Reading side chains at a nanobody–glutaredoxin interface

The target is a glutaredoxin family protein from Bacillus, possibly one domain of it. The site combines a helical stretch, neighbouring strands and a loop, and the binder is a nanobody.

Target sequence: MLVVLYSDDNCFYCQKQKEWFDAQNVEFDERDISKEKNLKEVQQLGAIGVPFTVIYKEYETIKISGLNYKKLKKHLGLV

Starting nanobody: QVQLQESGGGLVQPGGSLRLSCAASGTTDGLYAMGWYRQAPGKERELVASIFGDDSTLYAESVEGRFTISRDNVKNTLYLQMNSLKPEDTAMYYCRDFIRGSWGQGTQVTVSS

Predicted starting complex, target first:
Amino acid sequence: MLVVLYSDDNCFYCQKQKEWFDAQNVEFDERDISKEKNLKEVQQLGAIGVPFTVIYKEYETIKISGLNYKKLKKHLGLV
Amino acid sequence: QVQLQESGGGLVQPGGSLRLSCAASGTTDGLYAMGWYRQAPGKERELVASIFGDDSTLYAESVEGRFTISRDNVKNTLYLQMNSLKPEDTAMYYCRDFIRGSWGQGTQVTVSS
Repeated sequence: MLVVLYSDDNCFYCQKQKEWFDAQNVEFDERDISKEKNLKEVQQLGAIGVPFTVIYKEYETIKISGLNYKKLKKHLGLV
Repeated sequence: QVQLQESGGGLVQPGGSLRLSCAASGTTDGLYAMGWYRQAPGKERELVASIFGDDSTLYAESVEGRFTISRDNVKNTLYLQMNSLKPEDTAMYYCRDFIRGSWGQGTQVTVSS
């Protein structure tokens, strides 16, 4: 399972999302959208803003816009 | 629509090398987040390497230092260079386009003495 967070350093909710992942002991890979290639990549995923989380499972891809802890808990197998 | 076609698999002795290719065809704005997976008989498909739009890469611990993922956006082709191959690397290898959700049909790699 691969967890990718698209974020911006000047984004308050991105900081909250990272704090939540750390508190839940969720490993994630951060992609800084200030880099043009990462911005284009997240736009190809259909994102209109950050934070934007993608969970790559074996046969399933889950895309989560913003701080949606209920959906995150469901797809990360957290209580 | 993007179609993915793997090639370059085969039979190799332990310690040998192979280079897998994954050619993308159809309408595309270039390749972004891509990955290689493998599936051994009776096992679940596992992610072995990924590459992102900024060329950053991630590897499974079992292949780190031996495998190298790369991408050529002029040729719309993803590569996996596999060095120091071991019997446990025997599997069907699949490429995946993470953006479009597309999978290739796979190429077999067999490492046997």

Numbering runs sequentially along each chain, not by an antibody scheme. The target's helical side carries K37, N38, K40, E41, Q44 and L45, its strands include L2, V4, D29, R31, Y56, T61 and K63, and its loop spans K57 to E60.

All structures and binding changes here come from computation, not from lab measurement. Each mutant changes the running best nanobody, initially the starting sequence, and is compared with it.

Can I order D54N+F98L without worrying about losing binding? Prediction: no, binding likely drops. Binder D54, in CDR2, forms a salt bridge with target R31 and a hydrogen bond with target N38, while F98, in CDR3, rests against target Y56. The mutant loses a charge and an aromatic ring and cannot be placed reliably; either loss could be responsible.

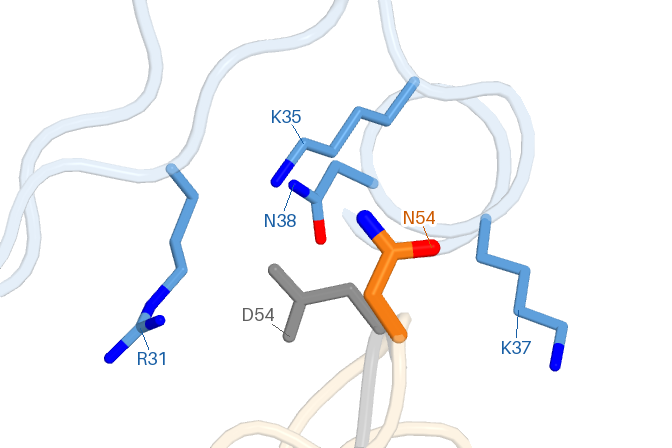
D54N laid onto the earlier pose, with the old side chain gray, the new one orange and target R31, K37 and N38 blue. These views use one predicted model apiece and draw its polar contacts as dashes; only those that persist from model to model count as bonds in the text.

Does I99H leave binding unchanged? Prediction: no, binding goes down. Binder I99, in CDR3, lies against target Q44 and L45. Histidine leaves the pose uncertain, perhaps because a polar ring suits the leucine less well.

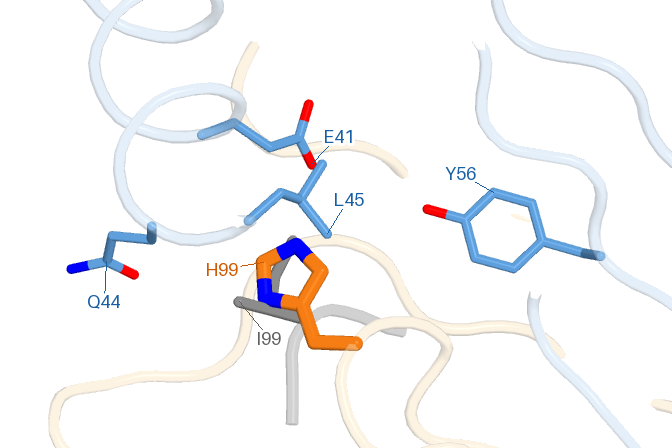
I99H with target Q44 and L45.

Is G53Y beneficial for engaging the target? Prediction: no, it is detrimental. Binder G53, in CDR2, hydrogen-bonds to target E41 through its backbone. No dependable complex emerges with tyrosine, which may be too large for so close an approach.

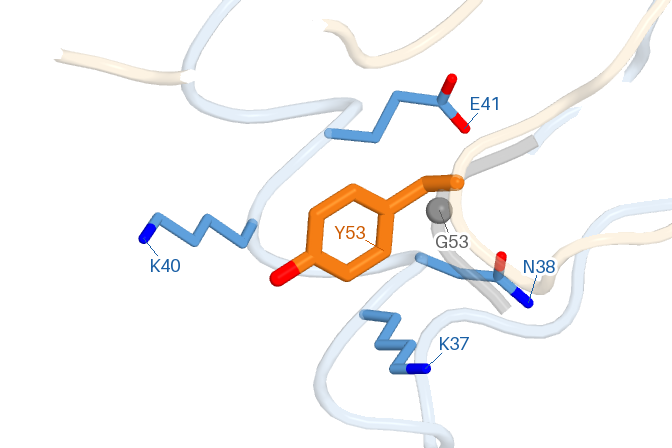
G53Y with target K37 and E41.

Is F52N affinity-enhancing, affinity-reducing or neutral? Prediction: affinity-reducing. Binder F52, in CDR2, spans strand and helix, touching target V4, R31 and E41. Small, polar asparagine probably cannot fill that space, and the pose becomes doubtful.

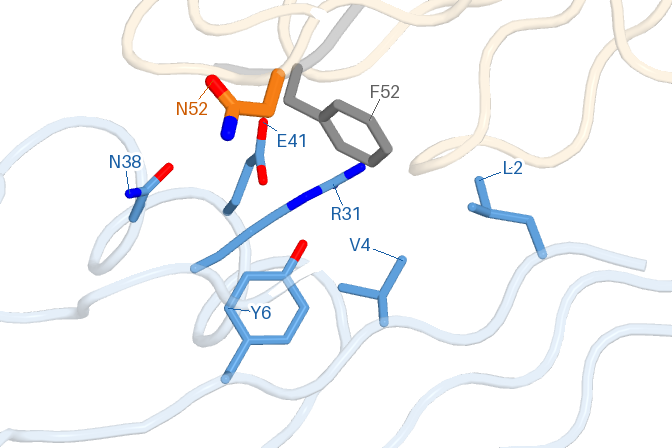
F52N with target V4, R31 and E41.

Can I order D55G+I99D and expect to keep binding? Prediction: no, binding likely drops. Binder D55, in CDR2, gives up its salt bridge to target K37, while position 99 puts a charge where isoleucine meets target L45. Either could explain why the mutant finds no reliable placement.

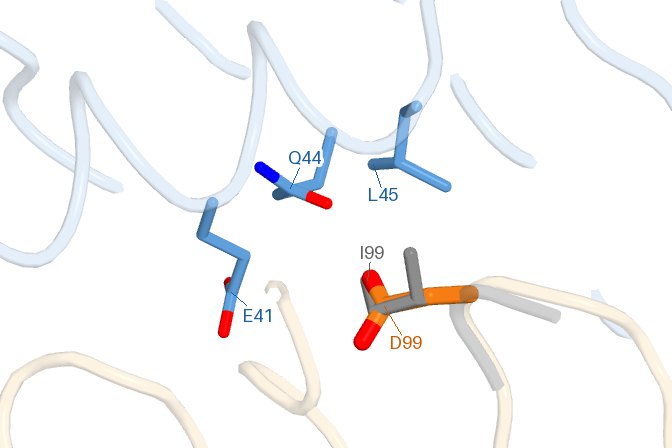
I99D laid onto the earlier pose, with target Q44 and L45.

Does R96A leave binding unchanged? Prediction: no, binding goes down. Binder R96, in CDR3, hydrogen-bonds to target T61 and the backbone of target K57. Alanine's methyl group cannot do this, which may be why the pose is uncertain.

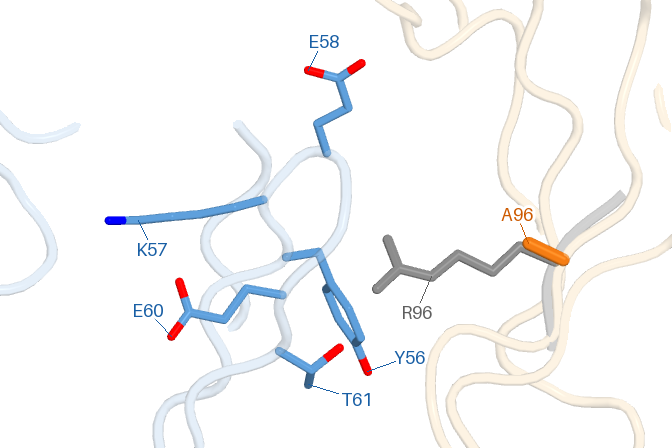
R96A laid onto the earlier pose, with target K57 and T61.

Can D54H+L58Y be regarded as beneficial? Prediction: no, it is detrimental. In CDR2, histidine removes the acid that pairs with target R31, and tyrosine adds bulk where leucine touches target D29. The complex is not modelled convincingly, and the two effects cannot be separated.

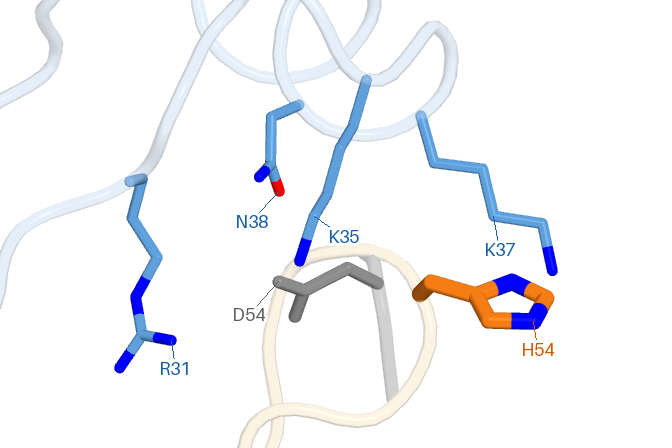
D54H laid onto the earlier pose, with target R31 and N38.

Is Y32M affinity-enhancing, affinity-reducing or neutral? Prediction: affinity-enhancing. Binder Y32, in CDR1, lies against target K40, E41 and Q44. Methionine keeps K40 and E41, and binder I99 gains contact with target E41. A slimmer, flexible chain may settle better against the helix. This mutant becomes the running best.

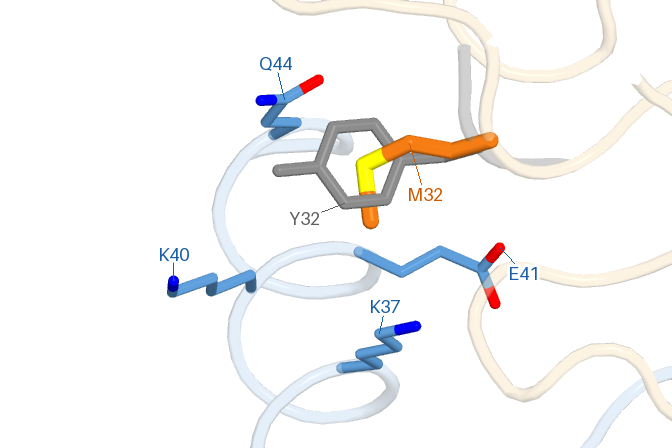
Y32M with target K40, E41 and Q44.

Can I order G53N without risking binding? Prediction: no, binding likely drops sharply. Glycine's backbone bond to target E41 gives way to an unresolved pose. As with tyrosine, the side chain may crowd the helix.

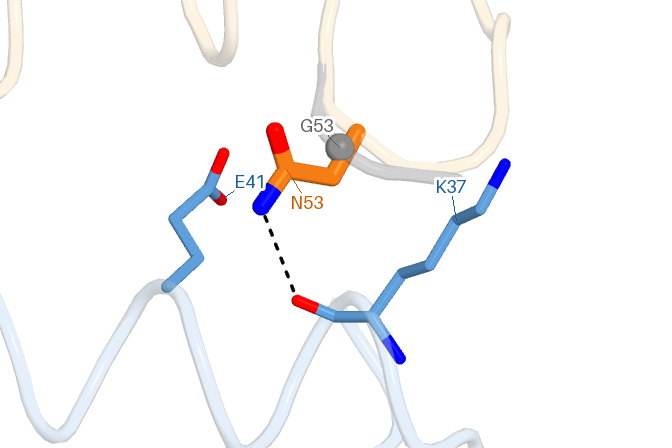
G53N with target K37 and E41.

Does D29Y+G53A leave binding unchanged? Prediction: no, binding goes up. The binder's own D29, in CDR1, only grazes target Q44, whereas tyrosine rests against it. Binder A53 keeps the backbone bond to target E41 and nestles against K37 and E41, suggesting room for a methyl group. Elsewhere, binder F52 gains contact with target E41, while binder R45 loses target E58 and binder F98 loses target L2. The pair enters the running best together.

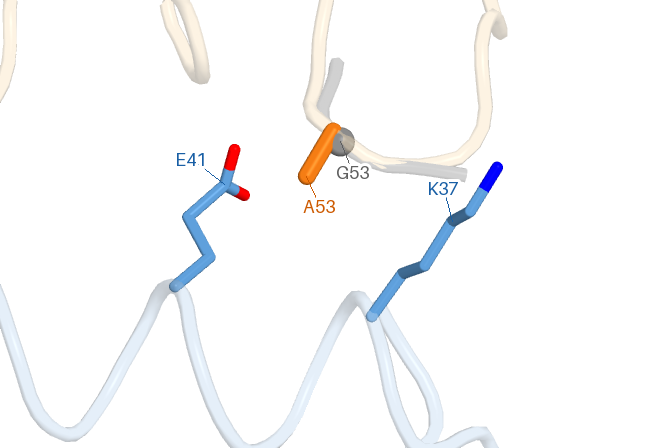
G53A with target K37 and E41.

Is Y29D beneficial for engaging the target? Prediction: no, it is detrimental. Restoring aspartate while keeping A53 reduces the contact with target Q44 to a graze again. This isolates a contribution from binder Y29, plausibly through its broad ring, but leaves alanine's own share unknown.

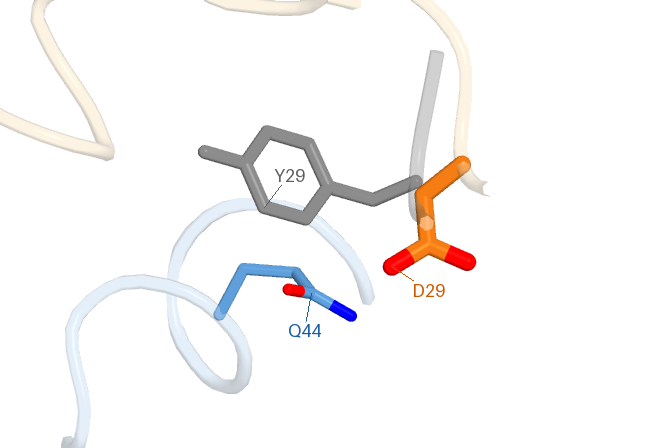
Y29D with target Q44.

Is F98M affinity-enhancing, affinity-reducing or neutral? Prediction: affinity-enhancing. Methionine keeps phenylalanine's contact with target Y56 and adds a backbone hydrogen bond to it. Binder R96 switches from the backbone of target K57 to that of Y59, binder I99 gains a backbone bond to target K63, and binder A33 loses some contact with target E41. The flexible side chain may let CDR3 reseat itself. F98M joins the running best.

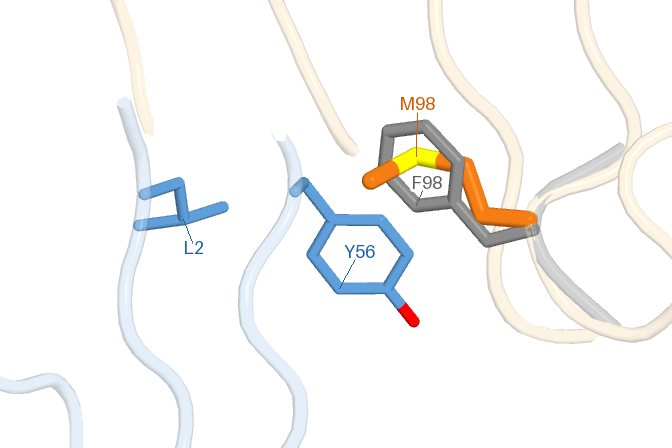
F98M with target L2 and Y56.

Can I order M32W without worrying about losing binding? Prediction: no, binding likely drops sharply. In the running best, binder M32 fits against target K40, E41 and Q44. Tryptophan's rigid double ring is probably too bulky there, and no trustworthy pose results.

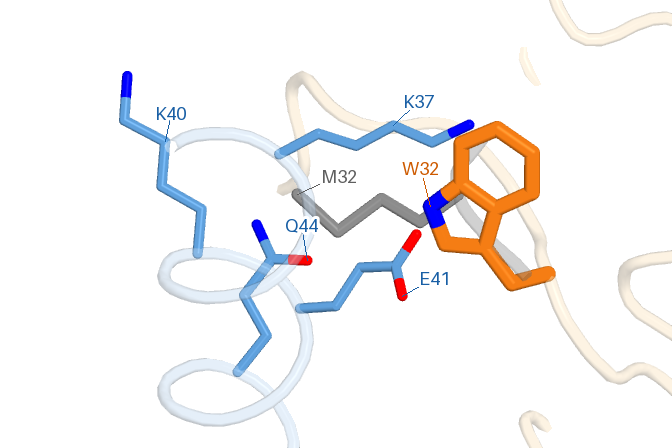
M32W with target K40, E41 and Q44.

Does L58V leave binding unchanged? Prediction: yes, it stays about the same. Binder L58 leans on target L2 and D29, while shorter valine only brushes them and R31. New contacts from binder F52 to target L2 and binder D54 to target N38 may compensate. The running best keeps leucine.

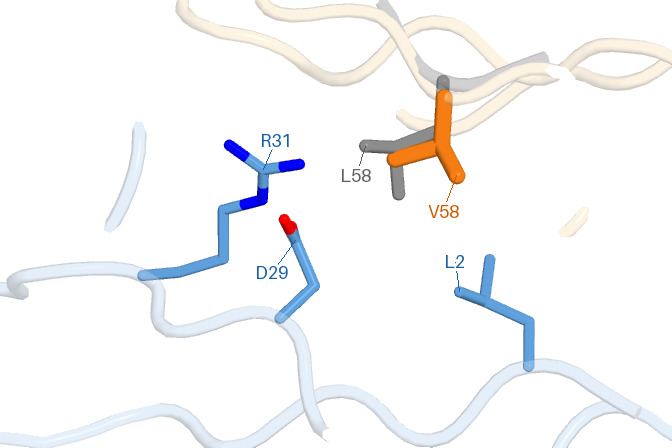
L58V with target L2, D29 and R31.

Can L58N be regarded as beneficial? Prediction: no, it is detrimental. Asparagine still touches target L2 and hydrogen-bonds to target D29 and R31. Binder F52 gains contact with target L2 and Y56, and binder D54 bonds to target N38 but loses its salt bridge with R31. That lost charge pair may outweigh the gains.

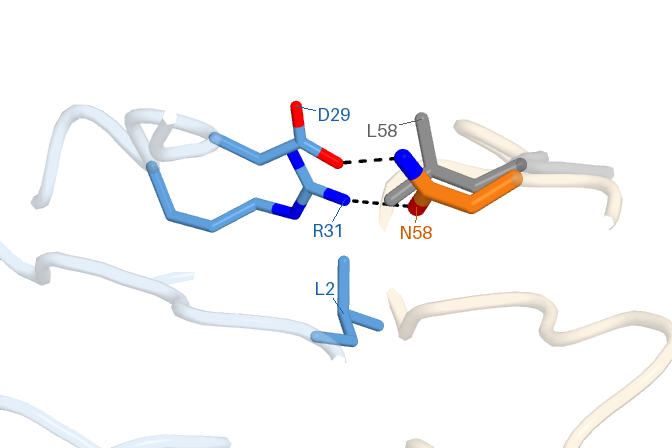
L58N with target L2, D29 and R31.

Is R96D affinity-enhancing, affinity-reducing or neutral? Prediction: strongly affinity-reducing. Binder R96 now hydrogen-bonds to target T61 and the backbone of target Y59. Aspartate, like alanine, lacks arginine's reach and donor groups, and it may also be repelled by the acidic target loop. The pose is left in doubt.

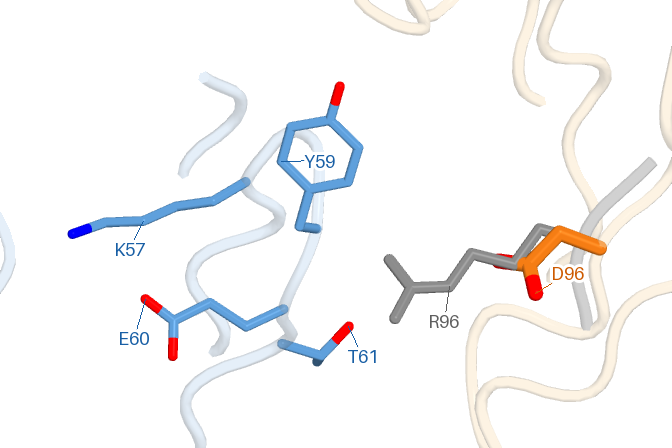
R96D with target Y59, E60 and T61.

Can I order M32R and expect to keep binding? Prediction: no, binding likely drops sharply. Arginine replaces methionine's nonpolar contact along target K40, E41 and Q44 with a charged group, and the nanobody cannot be placed reliably. Although E41 offers an opposite charge, repulsion from K40 or the cost of burying arginine may dominate.

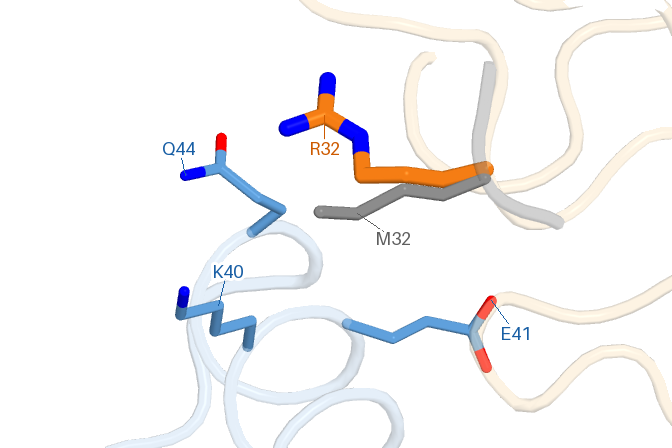
M32R laid onto the earlier pose, with target K40, E41 and Q44.

The overall best design carries D29Y+Y32M+G53A+F98M. It is predicted to bind far better than the start, with a confidently modelled interface.

Final nanobody: QVQLQESGGGLVQPGGSLRLSCAASGTTYGLMAMGWYRQAPGKERELVASIFADDSTLYAESVEGRFTISRDNVKNTLYLQMNSLKPEDTAMYYCRDMIRGSWGQGTQVTVSS

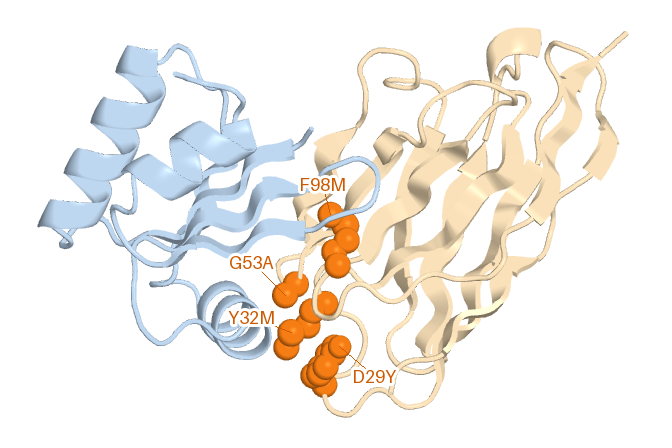
The final complex, with the target pale blue, the binder pale orange and the changed side chains as orange spheres.

Along the target's helix, the predictions favor a close, uncharged fit: tyrosine at binder position 29 against Q44, methionine at 32 against K40 and E41, a tiny residue at 53 whose backbone can bond to E41, and isoleucine at 99 beside L45. Toward the target's strands and loop, they favor phenylalanine at binder position 52, flexible methionine at 98 against Y56, and arginine at 96 to reach T61 and the loop backbone. Binder position 58 accepts leucine or valine. An acid at 54 facing target R31 looks worth keeping, though it is never changed alone.

The predictions argue against tryptophan or arginine at binder position 32, side chains larger than alanine at 53, polar replacements at 52, 58 or 99, and giving up arginine at 96.